The chemical problem at this site on 1-pyrroline-5-carboxylate dehydrogenase, from a Betaproteobacteria bacterium, is that exposed hydrophobic side chains lie among glutamates and arginines. A binder has to cover the greasy surface while accommodating the charges around it. The structures and binding effects described here may be plausible, but all were computed rather than measured.

Target: MLTGLLANPLYVRVRKNQFRVRSLESAKEATFDAQPPFTTARLLIGQFLAAESALKRAVKEMSKGGIFAVSPQVLIQPLEMLEGGLSEVEERALREVAMGAGASKVVVWVGRELTDAEVRDKLSGK

Starting nanobody: QVQLQESGGGLVQPGGSLRLSCAASGSIKDFFLMGWYRQPPGKQREWVATIFFNGRTEYADSVKGRFAISRDNAKNTVYLQMNDLKPEDTAVYYCNAVRRGKESWGQGTQVTVSS

Co-folded model of the target and the binder:
């Protein structure tokens, strides 16, 4: 049985107005600053379309060099604005942004930063 | 794909009010958000207001206290009540929605605030 039939797994860490994207297949990692900015005073993902646009660009850039585009599987992790925990709107905003950037599967993670193996485990349904 | 149609724009004097409507072609119950953007003459489109699936609202600072966004799921419609209108509110107003990561836009309605 093929464990973790993962296609183009990406680890996306979110800070104010920024995505840090790591491709688990290539081990490449880059930081993408959003223009226009997406963080508002109350929400890390406050300007939804700005965030979606920035992550789309990041996913496209991290997929360069591939022969065939494959919809990414995304673990997305907010690293800031977590005072009082992650609200229902905030969690869904992260999920929706990743889906809008083309993800076929999204896991939202709050906690310590993860190793590549841990990201793969969580995307596999663990 | 859901289609969105704005209505309610027009010419109004400073200090006046307008109510914009955005009717969706289908159910809006499972939408993540609906919202309003505006494009002033010669400027880039800017965010105005958002209403989320759970009823939470957010507003741009320039409209807080003057504009109110609301939704009516039975009519599949989102409203923007605009009070105390100012010349700088003059713009084409666009409704948008996000459902399952996919965005939809209306074609816009003109609001002009002038003496």
């Amino acid at each position: 049985m093929l464990t973790g039939l993962l296609a183009n797994p990406l680890y996306v860490r979110v800070r104010k107005n920024q995505f840090r994207v790591r491709s688990l297949e290539s081990a490449k990692e880059a930081t993408f600053d959003a223009q226009p900015p997406f963080t508002t005073a109350r929400l890390l993902i406050g300007q939804f379309l700005a965030a979606e646009s920035a992550l789309k660009r990041a996913v496209k850039e991290m997929s360069k060099g591939g022969i065939f585009a494959v919809s990414p599987q995304v673990l997305i992790q907010p690293l800031e604005m977590l005072e009082g925990g992650l609200s229902e709107v905030e969690e869904r905003a992260l999920r929706e942004v990743a889906m809008g950037a083309g993800a076929s599967k999204v896991v939202v993670w709050v906690g310590r930063e993860l190793t590549d193996a841990e990201v793969r485990d969580k995307l596999s349904g663990k | 794909q859901v289609q969105l149609q704005e209505s309610g724009g027009g010419l109004v004097q400073p200090g006046g009010s307008l109510r914009l409507s955005c009717a969706a072609s289908g159910s809006i119950k499972d939408f993540f958000l609906m919202g309003w953007y505006r494009q002033p003459p010669g400027k880039q489109r800017e965010w105005v207001a958002t209403i989320f699936f759970n009823g939470r609202t957010e507003y741009a600072d320039s409209v807080k206290g003057r504009f109110a966004i609301s939704r009516d799921n039975a009519k599949n419609t989102v409203y923007l009540q605009m009070n105390d209108l100012k010349p700088e509110d003059t713009a084409v107003y666009y409704c948008n929605a996000v459902r399952r990561g996919k965005e939809s836009w209306g074609q816009g309605t003109q609001v002009t605030v002038s003496s």

Numbering is sequential along each chain, and every mutation was on the nanobody. Initially, its F32, L33 and V98 gathered around target F48, while framework residues Y37 and W105 covered target L49. CDR2 reached target L43 and V89, and the CDR3 backbone hydrogen-bonded to target E96.

E58→I + G101→E was predicted to weaken binding severely. In CDR2, E58 had rested against target L43, and in CDR3 the G101 backbone had bonded to target E96. The variant could not be placed reliably. A new carboxylate beside E96 may have been repelled, but neither mutation was tested alone.

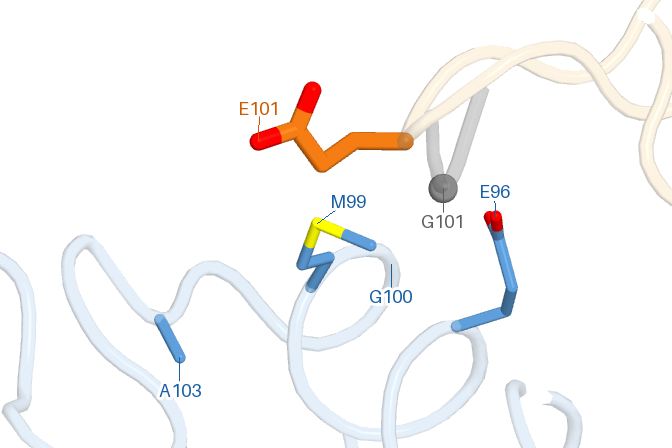
G101→E laid onto the earlier pose near target E96, M99 and G100, with the old side chain gray, the new one orange and target residues blue. In every panel, a dashed line is a polar contact in that particular model; the discussion ignores those that don't recur across predictions.

With V98→M, predicted binding was far weaker. This CDR3 valine had sat against target F48, and the methionine variant had no dependable pose. Both residues are hydrophobic, so the space probably suited a short, branched side chain better than a long one.

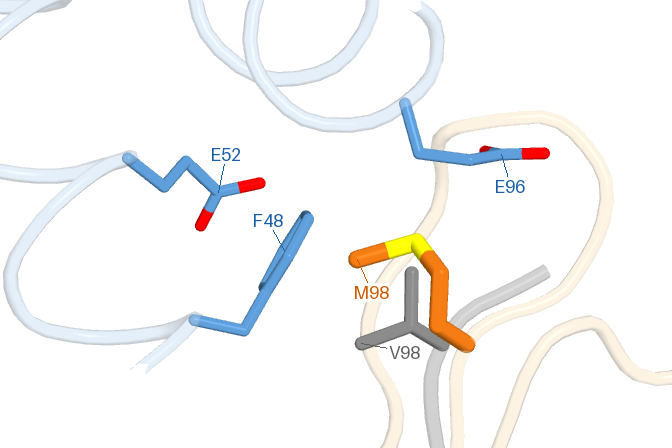
V98→M with target F48, E52 and E96.

E103→T was predicted to strengthen binding greatly, and became the best design so far. The CDR3 glutamate had contacted target L49 but also brought negative charge close to target E52. Threonine only grazed target F48 and E52, so relief of repulsion is the likely explanation. Elsewhere, binder E58 gained a salt bridge to target R42.

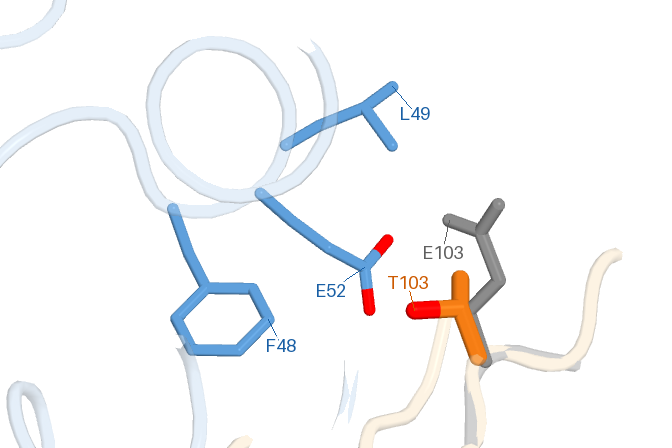
E103→T with target F48, L49 and E52.

For F53→I + T103→K, the predicted effect was strongly negative. F53 in CDR2 had lain across target E88, V89 and R92, whereas isoleucine kept only slight contact with R92. The lysine formed a salt bridge with target E52 but also approached the positive target K56, and binder D30 lost its backbone bond to target R92. Lost ring contacts, new repulsion or both may have outweighed the salt bridge.

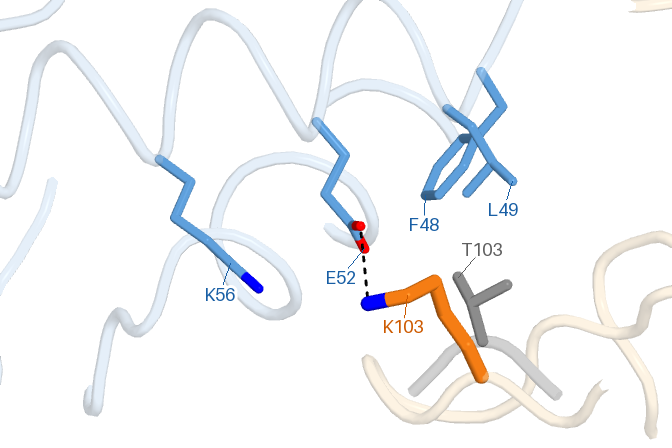
T103→K with target F48, L49, E52 and K56.

The L33→N + F53→I variant was predicted to bind much more weakly. L33 in CDR1 had helped cover target F48, a job for which a polar amide is poorly suited, and the ring at binder position 53 was again removed. No reliable pose emerged to show which loss mattered more.

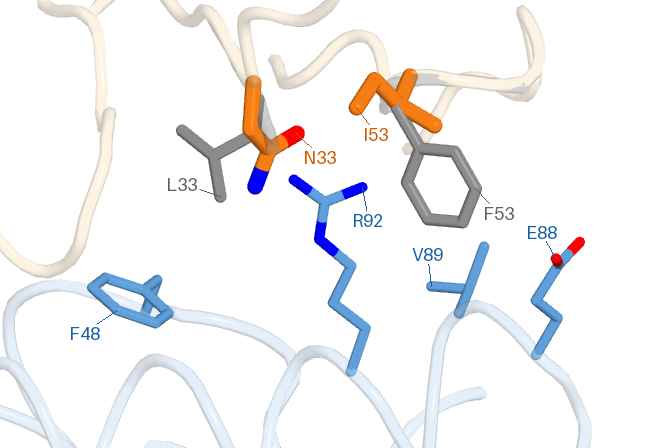
L33→N + F53→I laid onto the earlier pose beside target F48, E88, V89 and R92.

F32→I was predicted to be very harmful. The CDR1 phenylalanine had spanned target F48, R92, A93 and E96, while isoleucine reached only R92 and E96. Hydrophobicity alone was apparently insufficient without the reach and flat face of the ring.

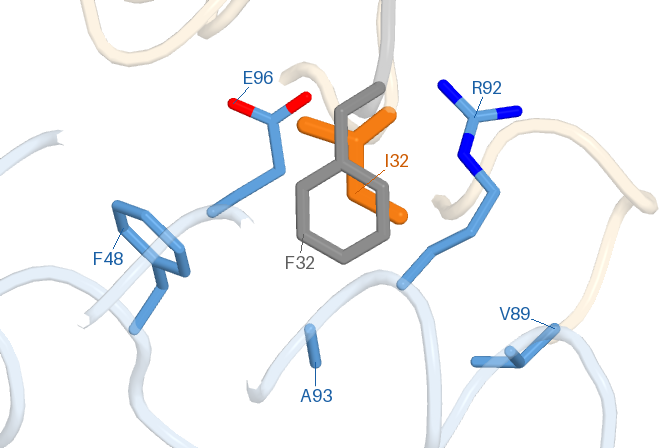
F32→I with target F48, V89, R92, A93 and E96.

F52→Y + F53→Y was predicted to be helpful, and both CDR2 tyrosines were carried forward alongside T103. Y52 kept the contacts with target L43 and V89. Y53 still lay across target E88, V89 and R92, and added a hydrogen bond to E88. Binder D30 lost its bond to target R92, but preserving the rings while supplying a donor to a carboxylate plausibly compensated. The two tyrosines were not tested separately.

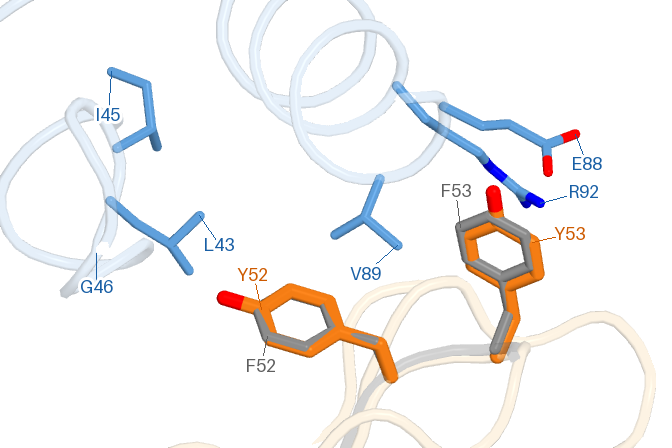
F52→Y + F53→Y with target L43, G46, E88, V89 and R92.

R100→N left predicted binding about the same and was not kept. This CDR3 arginine had only brushed target E96 and M99, and the asparagine bonded to E96 through its backbone. Main-chain bonding is open to most residues, which may explain why the side chain mattered little.

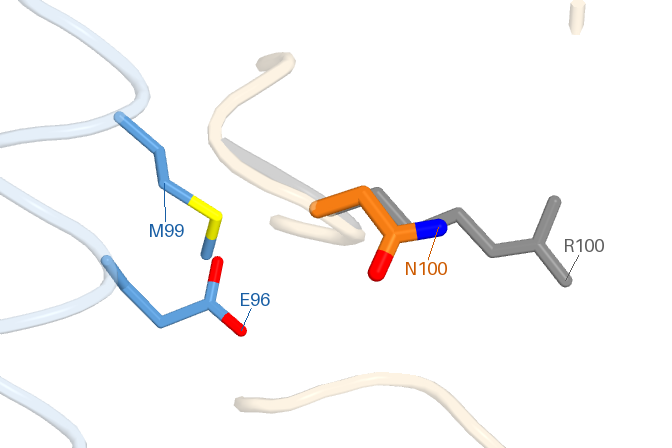
R100→N with target E96 and M99.

Predicted binding was weaker with E58→D. The glutamate had touched target R42 and L43 and formed a salt bridge with R42. Aspartate hydrogen-bonded to target T40 instead. It carried the same charge but, being one methylene shorter, probably could not hold that charge against the arginine.

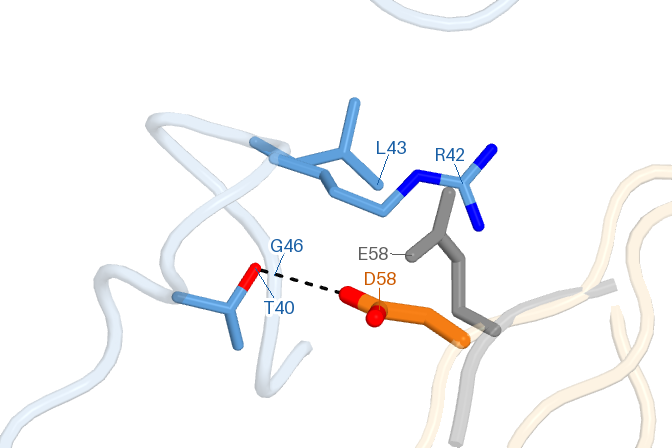
E58→D with target T40, R42 and L43.

The F31→I + R56→L variant was predicted to bind more tightly and became the best design so far. In CDR1, position 31 only skimmed target R92 before and after. In CDR2, leucine kept the contact with target L43 while removing a positive charge near target R42, which seems the likelier benefit, although it was not isolated. Binder D30 also regained its bond to target R92, binder F32 reached target V89, and binder Y52 bonded to the backbone of target G46.

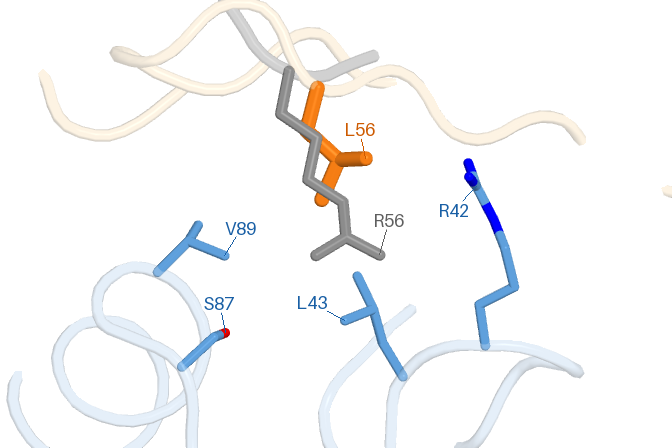
R56→L with target R42, L43 and V89.

D30→E + Y53→N was predicted to weaken binding. In CDR1, E30 preserved the backbone bond to target R92. N53, however, lost the tyrosine's bond to target E88 and only grazed target V89 and R92, while binder F32 slipped off target F48. The contacts suggest that losing the tyrosine was the greater cost.

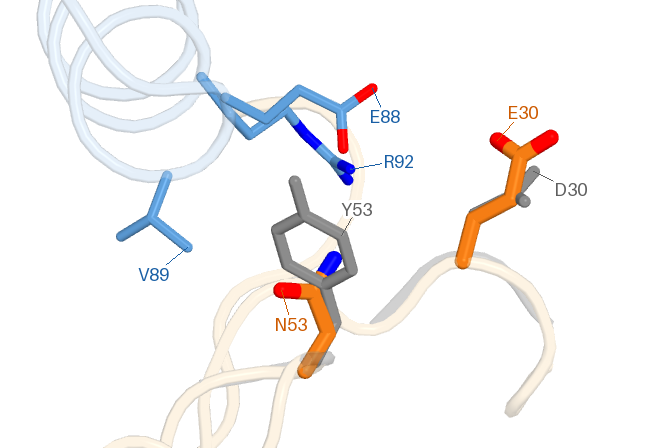
D30→E + Y53→N with target E88, V89 and R92.

I31→W had a negative predicted effect. Both residues made only marginal contact with target R92, so the direct contacts do not explain it. Neighboring binder F32 lost touch with target V89, hinting that the bulky indole disturbed CDR1.

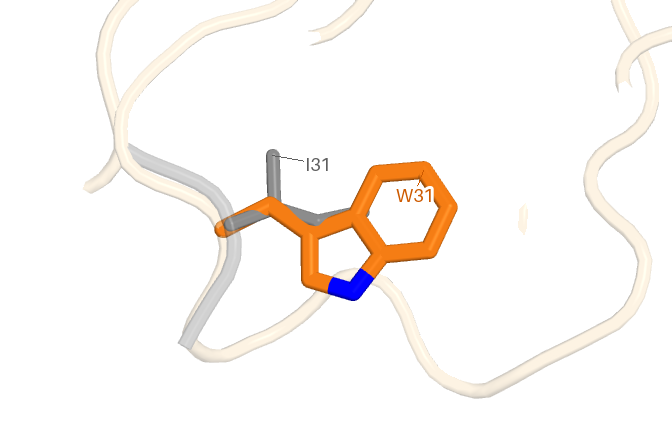
I31→W, with no target residue close enough to be drawn.

With F32→V + R100→L, predicted binding was much weaker. Valine retained target R92 and E96 but gave up F48, V89 and A93, and binder Y52 shifted its hydrogen bond from the backbone of target G46 to that of I45. L100 kept the backbone bond to target E96. The resemblance to F32→I points toward the missing ring, though leucine could have contributed.

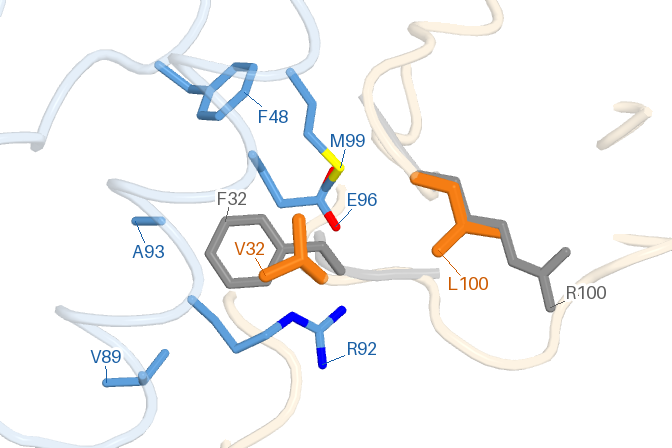
F32→V + R100→L with target F48, V89, R92, A93, E96 and M99.

F32→D + R100→W was predicted to be severely harmful. It replaced the ring between target F48 and A93 with a carboxylate near target E96, and put a bulky indole on the residue whose backbone had bonded to E96. Burying that acid would probably be costly, but the pose was too uncertain to tell.

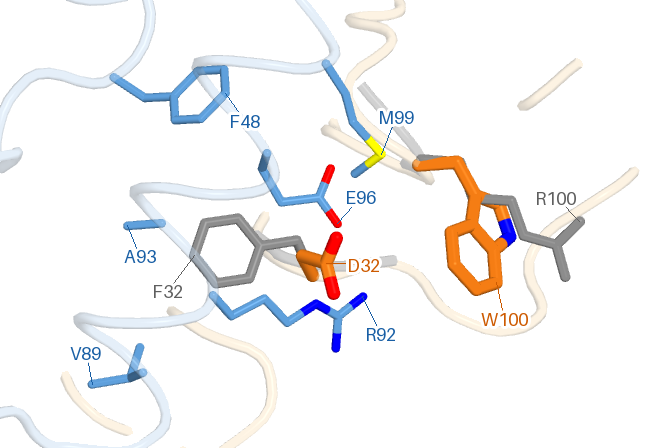
F32→D + R100→W laid onto the earlier pose near target F48, R92, A93, E96 and M99.

The predicted effect of F32→Y + N96→R was also strongly negative. Tyrosine kept target F48, R92 and E96 but lost V89 and A93. At the base of CDR3, binder N96 had just reached target L49, and the arginine formed a salt bridge with target E52. Meanwhile, binder W47 left target T40 and Q47, and binder Y52 left target L43. The added hydroxyl, the long arginine or both may have pushed the interface out of register.

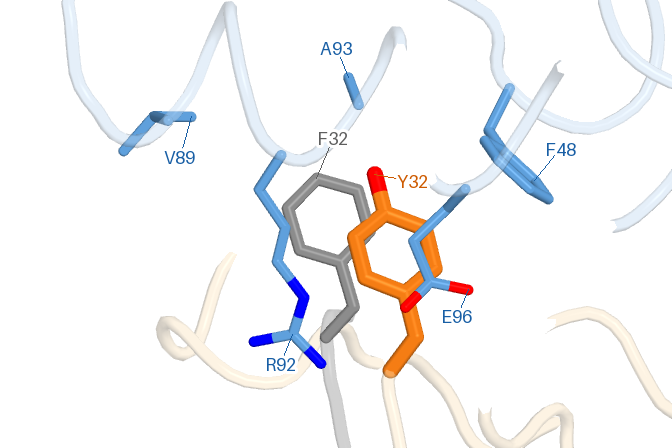
F32→Y with target F48, V89, R92, A93 and E96.

D30→V + G101→N was predicted to weaken binding sharply. The original residues had made backbone bonds to target R92 and E96, respectively, and the variant had no trustworthy pose. Since asparagine is neutral, repulsion cannot explain both variants that replaced G101. The loop may need glycine's small size or flexibility, although each variant also carried another mutation.

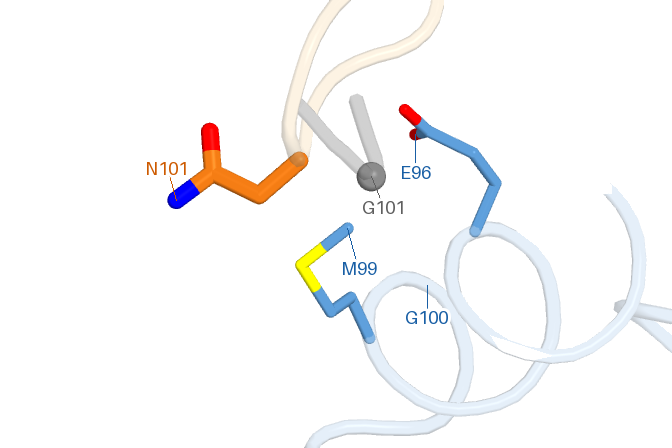
G101→N laid onto the earlier pose near target E96, M99 and G100.

The best design overall carried F31→I + F52→Y + F53→Y + R56→L + E103→T. It was predicted to bind far more tightly than the starting nanobody, with a confidently modelled interface.

Final nanobody: QVQLQESGGGLVQPGGSLRLSCAASGSIKDIFLMGWYRQPPGKQREWVATIYYNGLTEYADSVKGRFAISRDNAKNTVYLQMNDLKPEDTAVYYCNAVRRGKTSWGQGTQVTVSS

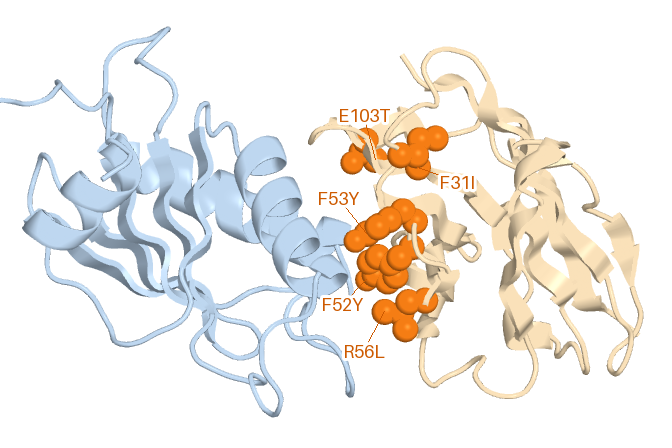
The final complex, with the target pale blue, the binder pale orange and side chains that differ from the start shown as orange spheres.

For this target, the predictions favor phenylalanine at binder position 32, between target F48 and the helix bearing V89 and A93. Compact V98 and nonpolar L33 complete the cover over target F48, while framework Y37 and W105 shield target L49. In CDR2, they favor tyrosines at 52 and 53, which combine ring contacts with hydrogen bonds to target G46 and E88, and a full-length glutamate at 58 to reach target R42. Neutral residues such as L56 and T103 suit the positions facing target R42 and E52.

The backbone bonds from binder positions 30, 100 and 101 appear worth preserving, with glycine the safest choice at 101 and some freedom at 100. The predictions argue against like charges across the interface, extra bulk at binder positions 31 or 98, smaller replacements for the rings at 32 and 53, and salt bridges gained at the expense of existing packing.